The binder covers a largely hydrophobic surface of a cystatin domain-containing protein from Bursaphelenchus, formed by neighbouring strands and the loops at their ends. It is an antibody Fv, numbered sequentially along each chain. Binder residues are labelled VH or VL, and all others belong to the target. Structures and binding effects alike are computed, and would need confirming by experiment.

Target sequence: MVGGAMCGGYTEQDPNSAEFKPWVEKAVHNYNKQANHANLHRLVKVHSLHTQVVAGTNYKIKFDVGETNKKNNGNEQINGDEDVSNVKTVTAVIFHQPWTNTEEYKFE

Starting binder: VH: EVKLEESGGGLVQPGGSMKLSCVASRFTDDIILYNWVRQSPEKGLEWVAQILIESFGSATHYAESVKGRFTISRDDSKSSVYLQMNNLRAEDTGIYYCTGNDFDNWGQGTLVTVSA VL: DIVMTQAAPSVPVTPGESVSISCRSSKSFNGPGNPPELYWFLQRPGQSPQLLIYRVSNRASGVPDRFSGSGSGTAFTLRISRVEAEDVGVYYCMQALEKQITFGAGTKLELK

Structure prediction before any mutation:
């Protein structure tokens, strides 16, 4: 058992499924929102997505992003096919607790 | 495995104040929120408060019955969570538990008795 | 306030029997996709509560498969097949909805 042997309560999930793909998209979107980066970054690859139950859900998503030529100034949007440079691996940790209307992001 | 240990309970008069502590045996990134839950014979189990880790802004939520009187806080350098209880009432009497995440980890509890 | 009702305050049982413990909420858990935040706990004599089931039907780590949860809407059930002596204690349901966490009053499982 992958998740059960290594993590106290983490479960590996399919990041491409209809249930979890939106969370990958939110992770990349919020990466761009919080960053000091001059240019928008787009998703290159998803490595893993894990969930943990915390009276809500904690998502841990490991993915690669690449820097595009589009400016991170609120005026441009990612299409998903942009040329990229400076690809790097990021881990997003997302706490989502619907009953308190809480959604918090951190990046490692 | 992380062990949680509560302390600071005791006897207090109505209107008094008390501060409870919960110490984790080690600080771990796996526990991203803590709760206080109390238990009395008359009311059973009651959730009291929660606090998120500092990297999530230490956001807090409280049960309505304690809002304005109780304050949950944390000090990550000491692997500790606190519950400051002010203007205590007889109905606050009970065993106070510290729990992590989805209530899958509980301390042994500390007894608070509010009596004239 | 959302009230969680466990109608039976106690249930006597003979070891080896199967039992069900009911929990009903005063408000429906309406929502597509995710299971309700409905939990079951066991408190054995002299011990702290122990999580058994999270989100209606998922067993917590280390919980035997003779414990199972089910339900939807306002009605939820914990089933214990082949009850053992170590299962004696008080069973609580708990829910998180609309900025509230509330517990049922408990159902005590007693050996006959």
């Amino acid at each position: 058992m992958v998740g059960g042997a290594m993590c106290g309560g983490y479960t590996e999930q399919d990041p491409n499924s209809a249930e979890f793909k939106p969370w990958v998209e939110k992770a990349v979107h919020n990466y761009n929102k919080q960053a000091n980066h001059a240019n928008l970054h787009r998703l290159v690859k998803v490595h893993s997505l894990h969930t943990q139950v915390v009276a809500g859900t904690n998502y841990k998503i490991k993915f690669d992003v690449g820097e595009t030529n589009k400016k991170n100034n609120g005026n441009e949007q990612i299409n998903g096919d942009e040329d990229v440079s400076n690809v790097k691996t990021v881990t997003a940790v997302i706490f989502h607790q619907p009953w308190t209307n809480t959604e918090e992001y951190k990046f490692e | 495995e992380v062990k949680l240990e509560e302390s600071g309970g005791g006897l207090v008069q109505p209107g008094g104040s008390m501060k409870l502590s919960c110490v984790a045996s080690r600080f771990t990134d796996d526990i991203i929120l803590y709760n206080w839950v109390r238990q009395s014979p008359e009311k059973g189990l009651e959730w009291v408060a929660q606090i998120l880790i500092e990297s999530f802004g230490s956001a807090t939520h409280y049960a309505e019955s304690v809002k304005g009187r109780f304050t949950i806080s944390r000090d990550d350098s000491k692997s500790s969570v606190y519950l400051q209880m002010n203007n205590l009432r007889a109905e606050d009497t009970g065993i106070y538990y510290c729990t992590g995440n989805d209530f899958d980890n509980w301390g042994q509890g500390t007894l608070v008795t509010v009596s004239a | 306030d959302i009230v969680m009702t466990q109608a039976a305050p106690s249930v006597p049982v003979t070891p080896g029997e199967s039992v069900s413990i009911s929990c009903r909420s005063s408000k429906s858990f309406n929502g597509p996709g995710n299971p309700p935040e409905l939990y079951w706990f066991l408190q054995r004599p002299g011990q702290s509560p122990q999580l058994l089931i999270y989100r209606v039907s998922n067993r917590a780590s280390g919980v035997p498969d003779r414990f199972s949860g089910s339900g939807s809407g306002t009605a939820f059930t914990l089933r214990i097949s082949r009850v053992e002596a170590e299962d004696v204690g008080v069973y609580y349901c708990m829910q998180a909805l609309e900025k509230q966490i509330t517990f049922g009053a408990g159902t005590k499982l007693e050996l006959k």

At the outset, VH Ile32, VH Leu33, VH Leu52 and VH Phe56 gather around target Phe95. VL Arg55 reaches the stretch from Val53 to Thr57, and CDR-L3 lies against Trp99. Each step makes one or more substitutions in the incumbent, the best design so far, and is judged against it.

If the binder is given VL A96M, it will likely bind the target better. In CDR-L3, VL Ala96 rests against Trp99 alone, whereas methionine keeps that contact and also reaches Ala55. The longer, flexible nonpolar side chain probably fills space between the target loops bearing these residues. This design becomes the incumbent.

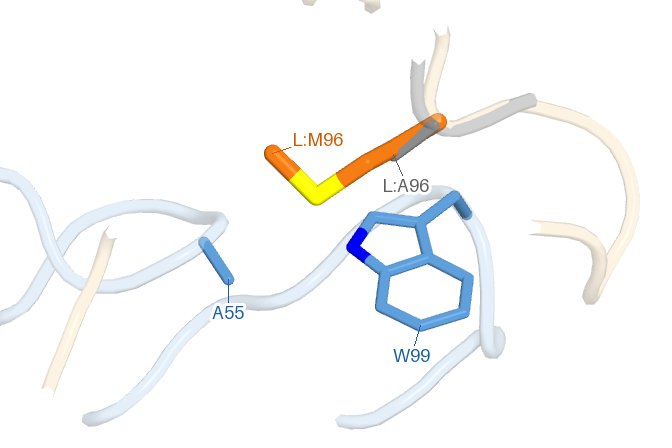
VL A96M beside target Ala55 and Trp99, with the old side chain in gray, the new one in orange and target residues in blue. Dashes in these pictures mark polar contacts in a single prediction; a bond that most other predictions lack is treated as absent in the text.

The variant with VH D102A and VL K99N is predicted to be a stronger binder than the incumbent. In CDR-H3, VH Asp102 presses a charge against Val53 and Val54, while alanine offers Val53 a methyl group, plausibly a better match. VL Asn99 preserves the lysine's backbone hydrogen bond with Trp99. VH Asn101 and VH Asp104 also pick up contacts with Gly8. The credit cannot be divided, and both substitutions are carried forward.

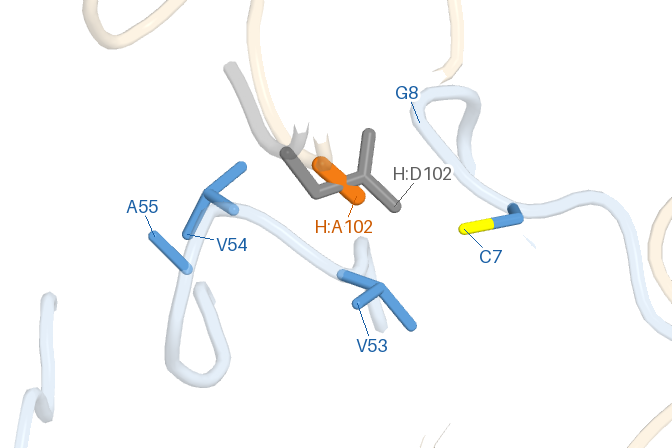
VH D102A with target Cys7, Gly8, Val53, Val54 and Ala55.

The complex formed with the binder bearing VL R55Y is likely looser than the incumbent's. Like the arginine in CDR-L2, tyrosine lies against Val53 and hydrogen-bonds to Thr57 and the Gly56 backbone, so its own contacts do not explain the drop. Elsewhere, VH Asp104 loses its hydrogen bond to the Gly8 backbone. The arginine stays.

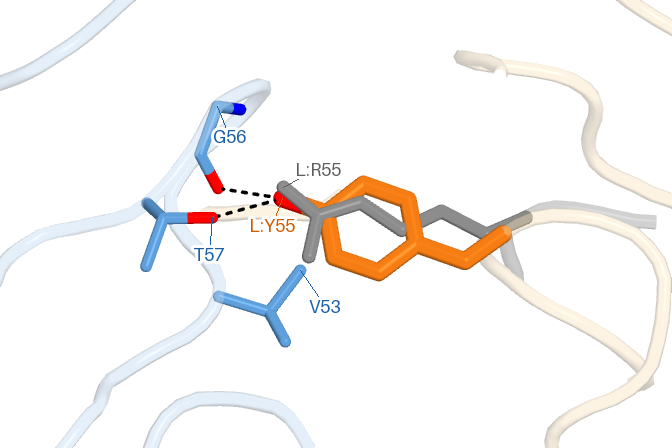
VL R55Y with target Val53, Gly56 and Thr57.

Compared with the incumbent, the binder carrying VL E98R shows essentially no change in predicted affinity. Glutamate and arginine alike only graze Trp99 from CDR-L3, which may be why reversing the charge matters so little. The substitution is not kept.

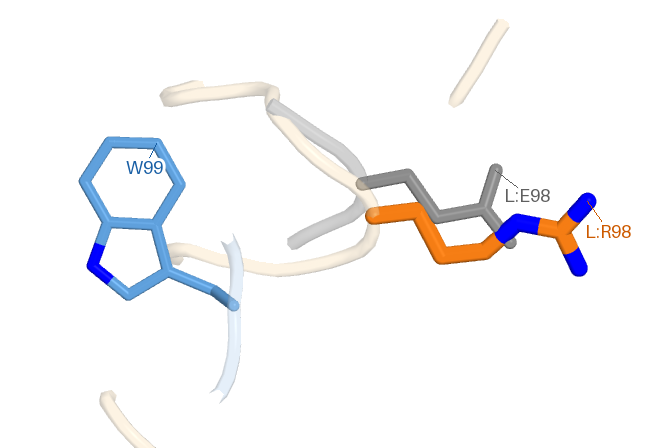
VL E98R near target Trp99.

With VH L33G and VL Y54K included, the binder is expected to underperform the incumbent by a wide margin. VH Leu33, in CDR-H1, sits against Val54, Ala55 and Phe95, and glycine makes no lasting contact. In the VL framework, lysine keeps the tyrosine's contact with Val53 but loses Cys7. New CDR-H3 contacts with Val54 come alongside losses at Asn58, Val93 and Lys106. Reduced hydrophobic packing is a likely cause, though either substitution could be responsible. Both are dropped.

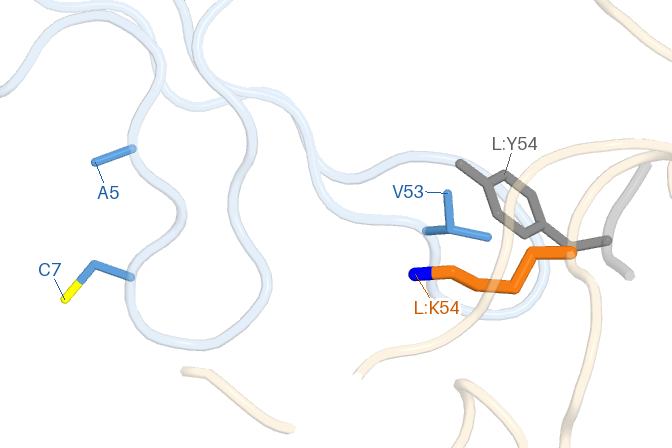
VL Y54K with target Ala5, Cys7 and Val53.

After VL N30I, VL S61Y and VL L97Y, predicted binding remains comparable. In CDR-L2, VL Tyr61 adds a backbone hydrogen bond with Ala5 and leans on Met6, where serine only brushes Ala5. VL position 30 stays clear of the target, and VL position 97 remains at the fringe of Trp99. The added contacts near the target's N-terminus bring no net benefit in this combination, and the incumbent stands.

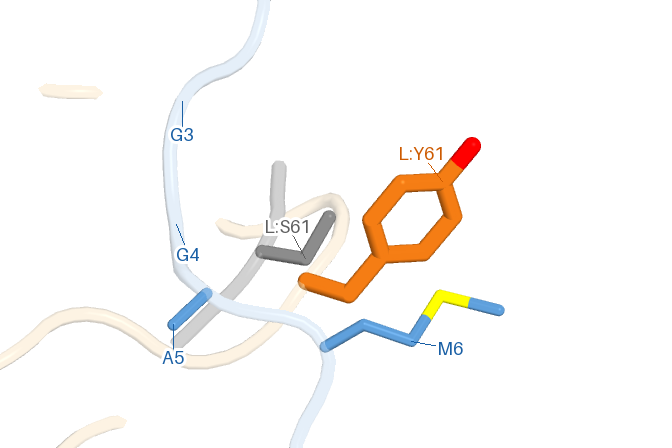
VL S61Y with target Gly3, Gly4, Ala5 and Met6.

If the binder is given VH L33F and VH F56S, it will likely bind far worse. The variant cannot be placed reliably on the target, so only the old contacts offer clues. VH Phe56, in CDR-H2, spans Val93, Phe95, Glu104, Tyr105 and Lys106, a patch much too broad for serine. Phenylalanine may also fit poorly in the leucine's place by Val54, Ala55 and Phe95. The effects cannot be separated, and neither substitution is retained.

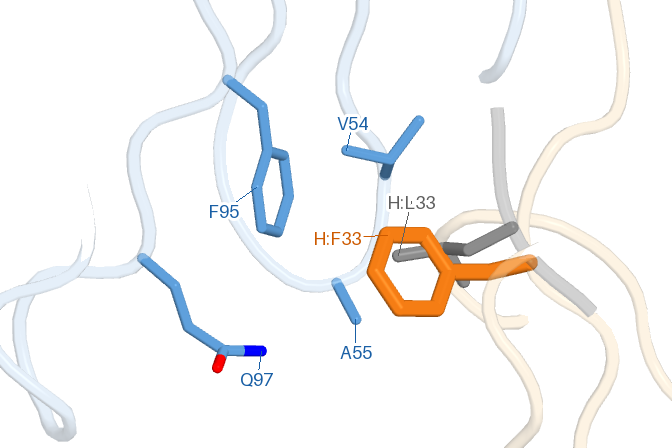
VH L33F with target Val54, Ala55, Phe95 and Gln97.

The variant with VH D29E, VH S55M and VH N101G is computed to be a stronger binder than the incumbent. In CDR-H2, methionine gives up the serine's hydrogen bond to Lys106 but packs against both that residue and Val93. In CDR-H3, glycine trades the asparagine's contacts with Gly8 and Val54 for a backbone hydrogen bond with Ala55, perhaps because the loop can approach more closely. Cys7 gains VH Ala102 as a partner and loses VL Leu51. VH position 29 has no steady contact before or after. No substitution can claim the gain alone, and all three enter the incumbent.

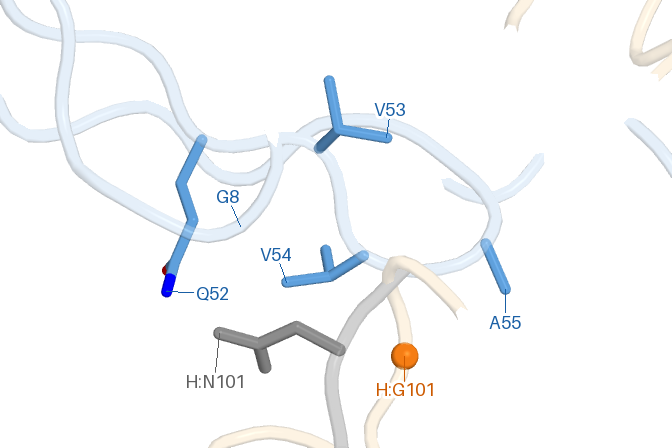
VH N101G with target Gly8, Gln52, Val53, Val54 and Ala55.

The complex with the binder bearing VL N34I and VL L97F is likely looser than the incumbent's. VL Asn34, in CDR-L1, rests on Pro98, and isoleucine fails to hold that contact despite being more hydrophobic. Phenylalanine, like leucine before it, only skims Trp99. The lost contact may contribute, but the pair is tested, and discarded, together.

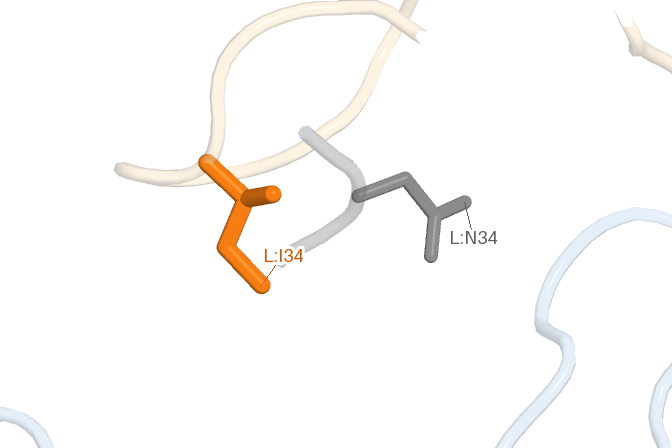
VL N34I, with the old binder laid onto the new pose and no target residue close enough to be drawn.

Compared with the incumbent, the binder carrying VL N34D shows a large loss of predicted affinity. Aspartate is nearly the same shape as asparagine but is charged, and it hardly meets Pro98. The backbone hydrogen bond between VH Gly101 and Ala55 also disappears, while VH Glu1 comes to touch Gly4. This suggests that the whole binder shifts on the target. The asparagine stays.

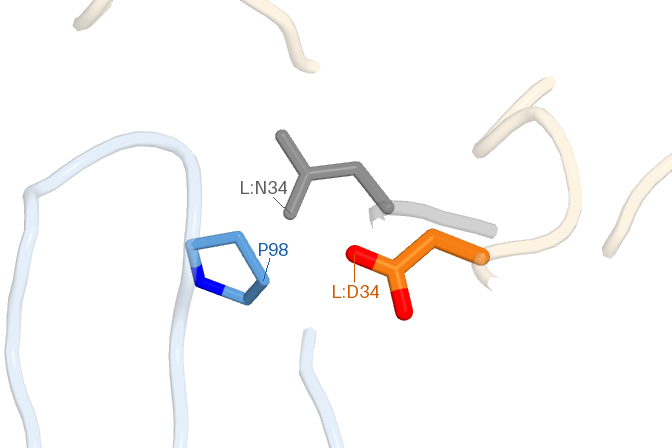
VL N34D near target Pro98, with the old binder laid onto the new pose.

With VH Y34M, VL G31D and VL N34D included, the binder is expected to track the incumbent closely. This time VL Asp34 does rest on Pro98, although neither accompanying position contacts the target steadily. VL Gln50 gains Val2, and VH Ala102 and VH Asp104 lose Cys7. The cost of the aspartate thus seems to depend on its surroundings, possibly through loop shape, and charge alone cannot account for it. The incumbent is unchanged.

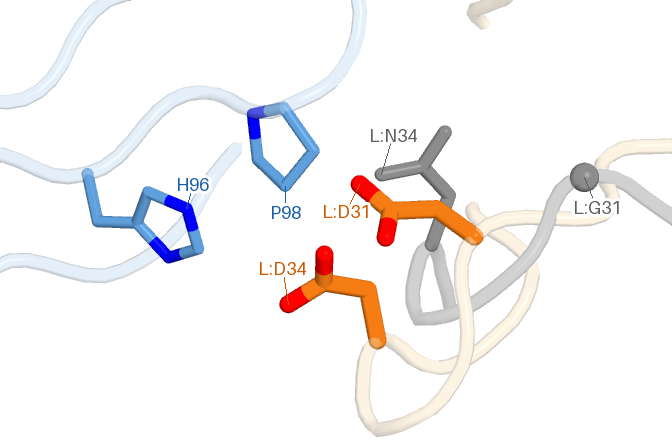
VL N34D and VL G31D with target His96 and Pro98.

After VL R55T and VL E98F, predicted binding deteriorates sharply. The short threonine retains none of the arginine's contacts with Val53, Gly56 and Thr57, while phenylalanine stays as peripheral to Trp99 as glutamate. The contacts point toward the missing arginine, though this step does not isolate it. Neither substitution goes forward.

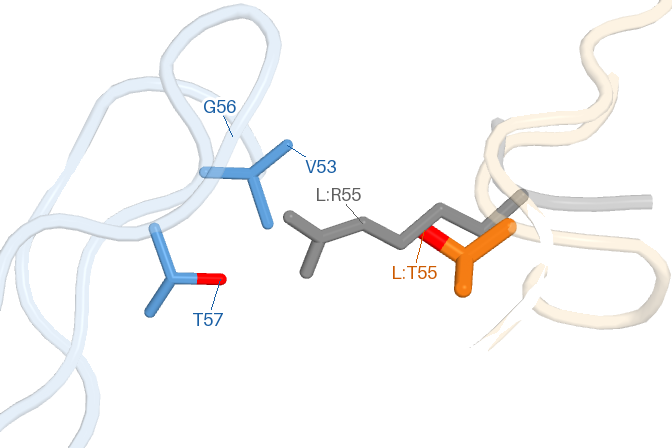
VL R55T with target Val53, Gly56 and Thr57.

If the binder is given VL N34E and VL N99R, it will likely bind much worse. No dependable arrangement of the complex emerges. The original asparagines lie against Pro98 and bond to the Trp99 backbone, respectively, and longer, charged side chains may disturb the fit around this loop. Since the starting design accommodates lysine at VL position 99, positive charge there is not a sufficient explanation. Both are set aside.

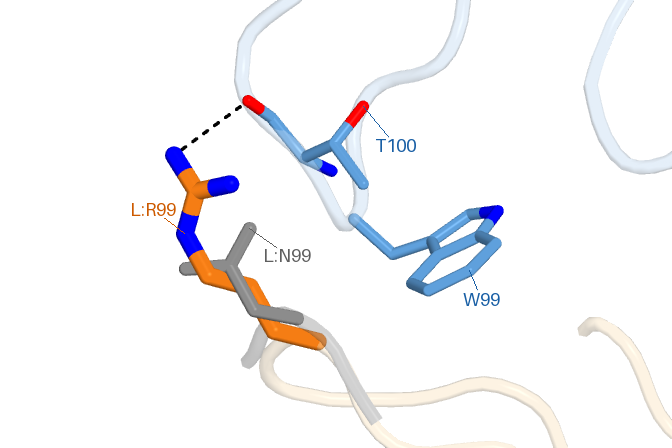
VL N99R with target Trp99 and Thr100.

The variant with VL E37S and VL E98T is predicted to be a far weaker binder than the incumbent, and its position on the target is uncertain. In the incumbent, VL Glu37 in CDR-L1 only brushes Ala55 and Gly56, and VL Glu98 does the same at Trp99. Such light contacts do not explain so large a loss. Both glutamates remain.

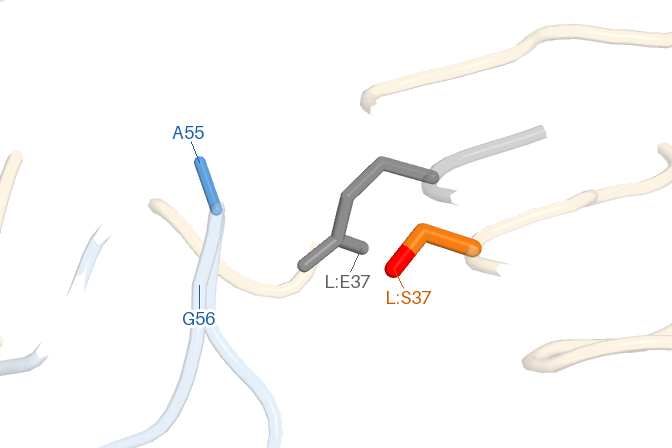
VL E37S with target Ala55 and Gly56.

The complex with the binder bearing VL R55K and VL I101L is likely looser than the incumbent's. Lysine keeps the positive charge and the hydrogen bond to Thr57, but loses Val53 and the Gly56 backbone. In CDR-L3, leucine lies against Trp99 as isoleucine does, and elsewhere VH Ala102 loses Cys7. Arginine's broad, flat tip may offer something that charge alone cannot, though the leucine could share the blame. Neither is adopted.

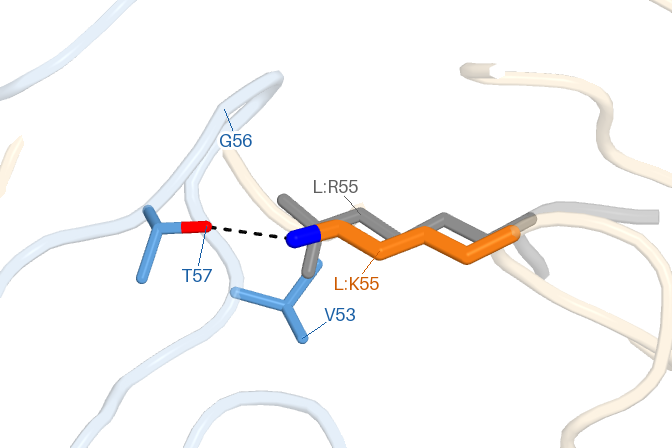
VL R55K with target Val53, Gly56 and Thr57.

The best design overall combines VH D29E, VH S55M, VH N101G and VH D102A with VL A96M and VL K99N. It is predicted to bind far better than the starting design, with moderate confidence in the modelled interface.

Best design: VH: EVKLEESGGGLVQPGGSMKLSCVASRFTEDIILYNWVRQSPEKGLEWVAQILIEMFGSATHYAESVKGRFTISRDDSKSSVYLQMNNLRAEDTGIYYCTGGAFDNWGQGTLVTVSA VL: DIVMTQAAPSVPVTPGESVSISCRSSKSFNGPGNPPELYWFLQRPGQSPQLLIYRVSNRASGVPDRFSGSGSGTAFTLRISRVEAEDVGVYYCMQMLENQITFGAGTKLELK

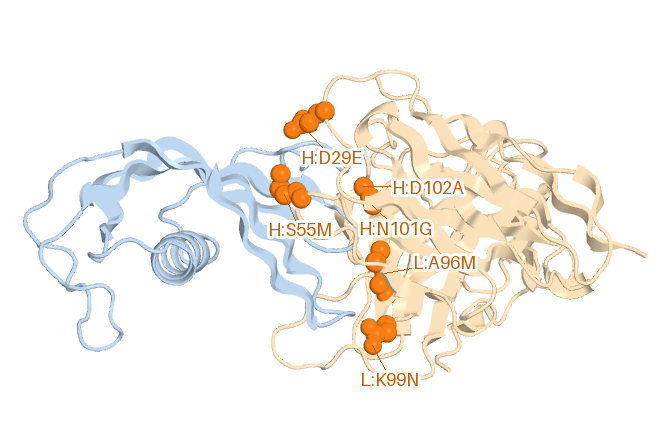
The whole final complex, with the target in pale blue, the binder in pale orange and side chains that differ from the start as orange spheres.

On the strand surface around Val93, Phe95 and Lys106, the predictions favor nonpolar coverage: aliphatic side chains at VH positions 32, 33 and 52, methionine at VH 55 and an aromatic ring at VH 56. Opposite Val53 to Ala55, they favor small, uncharged residues at VH 101 and 102, although these and VH Met55 are only tested alongside other substitutions. VL Tyr54 also covers Val53, and arginine at VL 55, which combines packing with hydrogen bonds to Gly56 and Thr57, fares better than every alternative tried.

Around Trp99, the predictions favor methionine at VL 96, the only gain traced to a single substitution. It is accompanied by VL Ile101, the backbone hydrogen bond from VL 99, VH Gln50 bonding to Gln97 and VL Asn34 against Pro98. They weigh against stripping side chains from the hydrophobic centre, replacing VL Arg55 or VL Asn34, and removing VL Glu37 and VL Glu98 together. Variants with larger side chains at the rim, at VL 61, 97 or 98, show no predicted gain.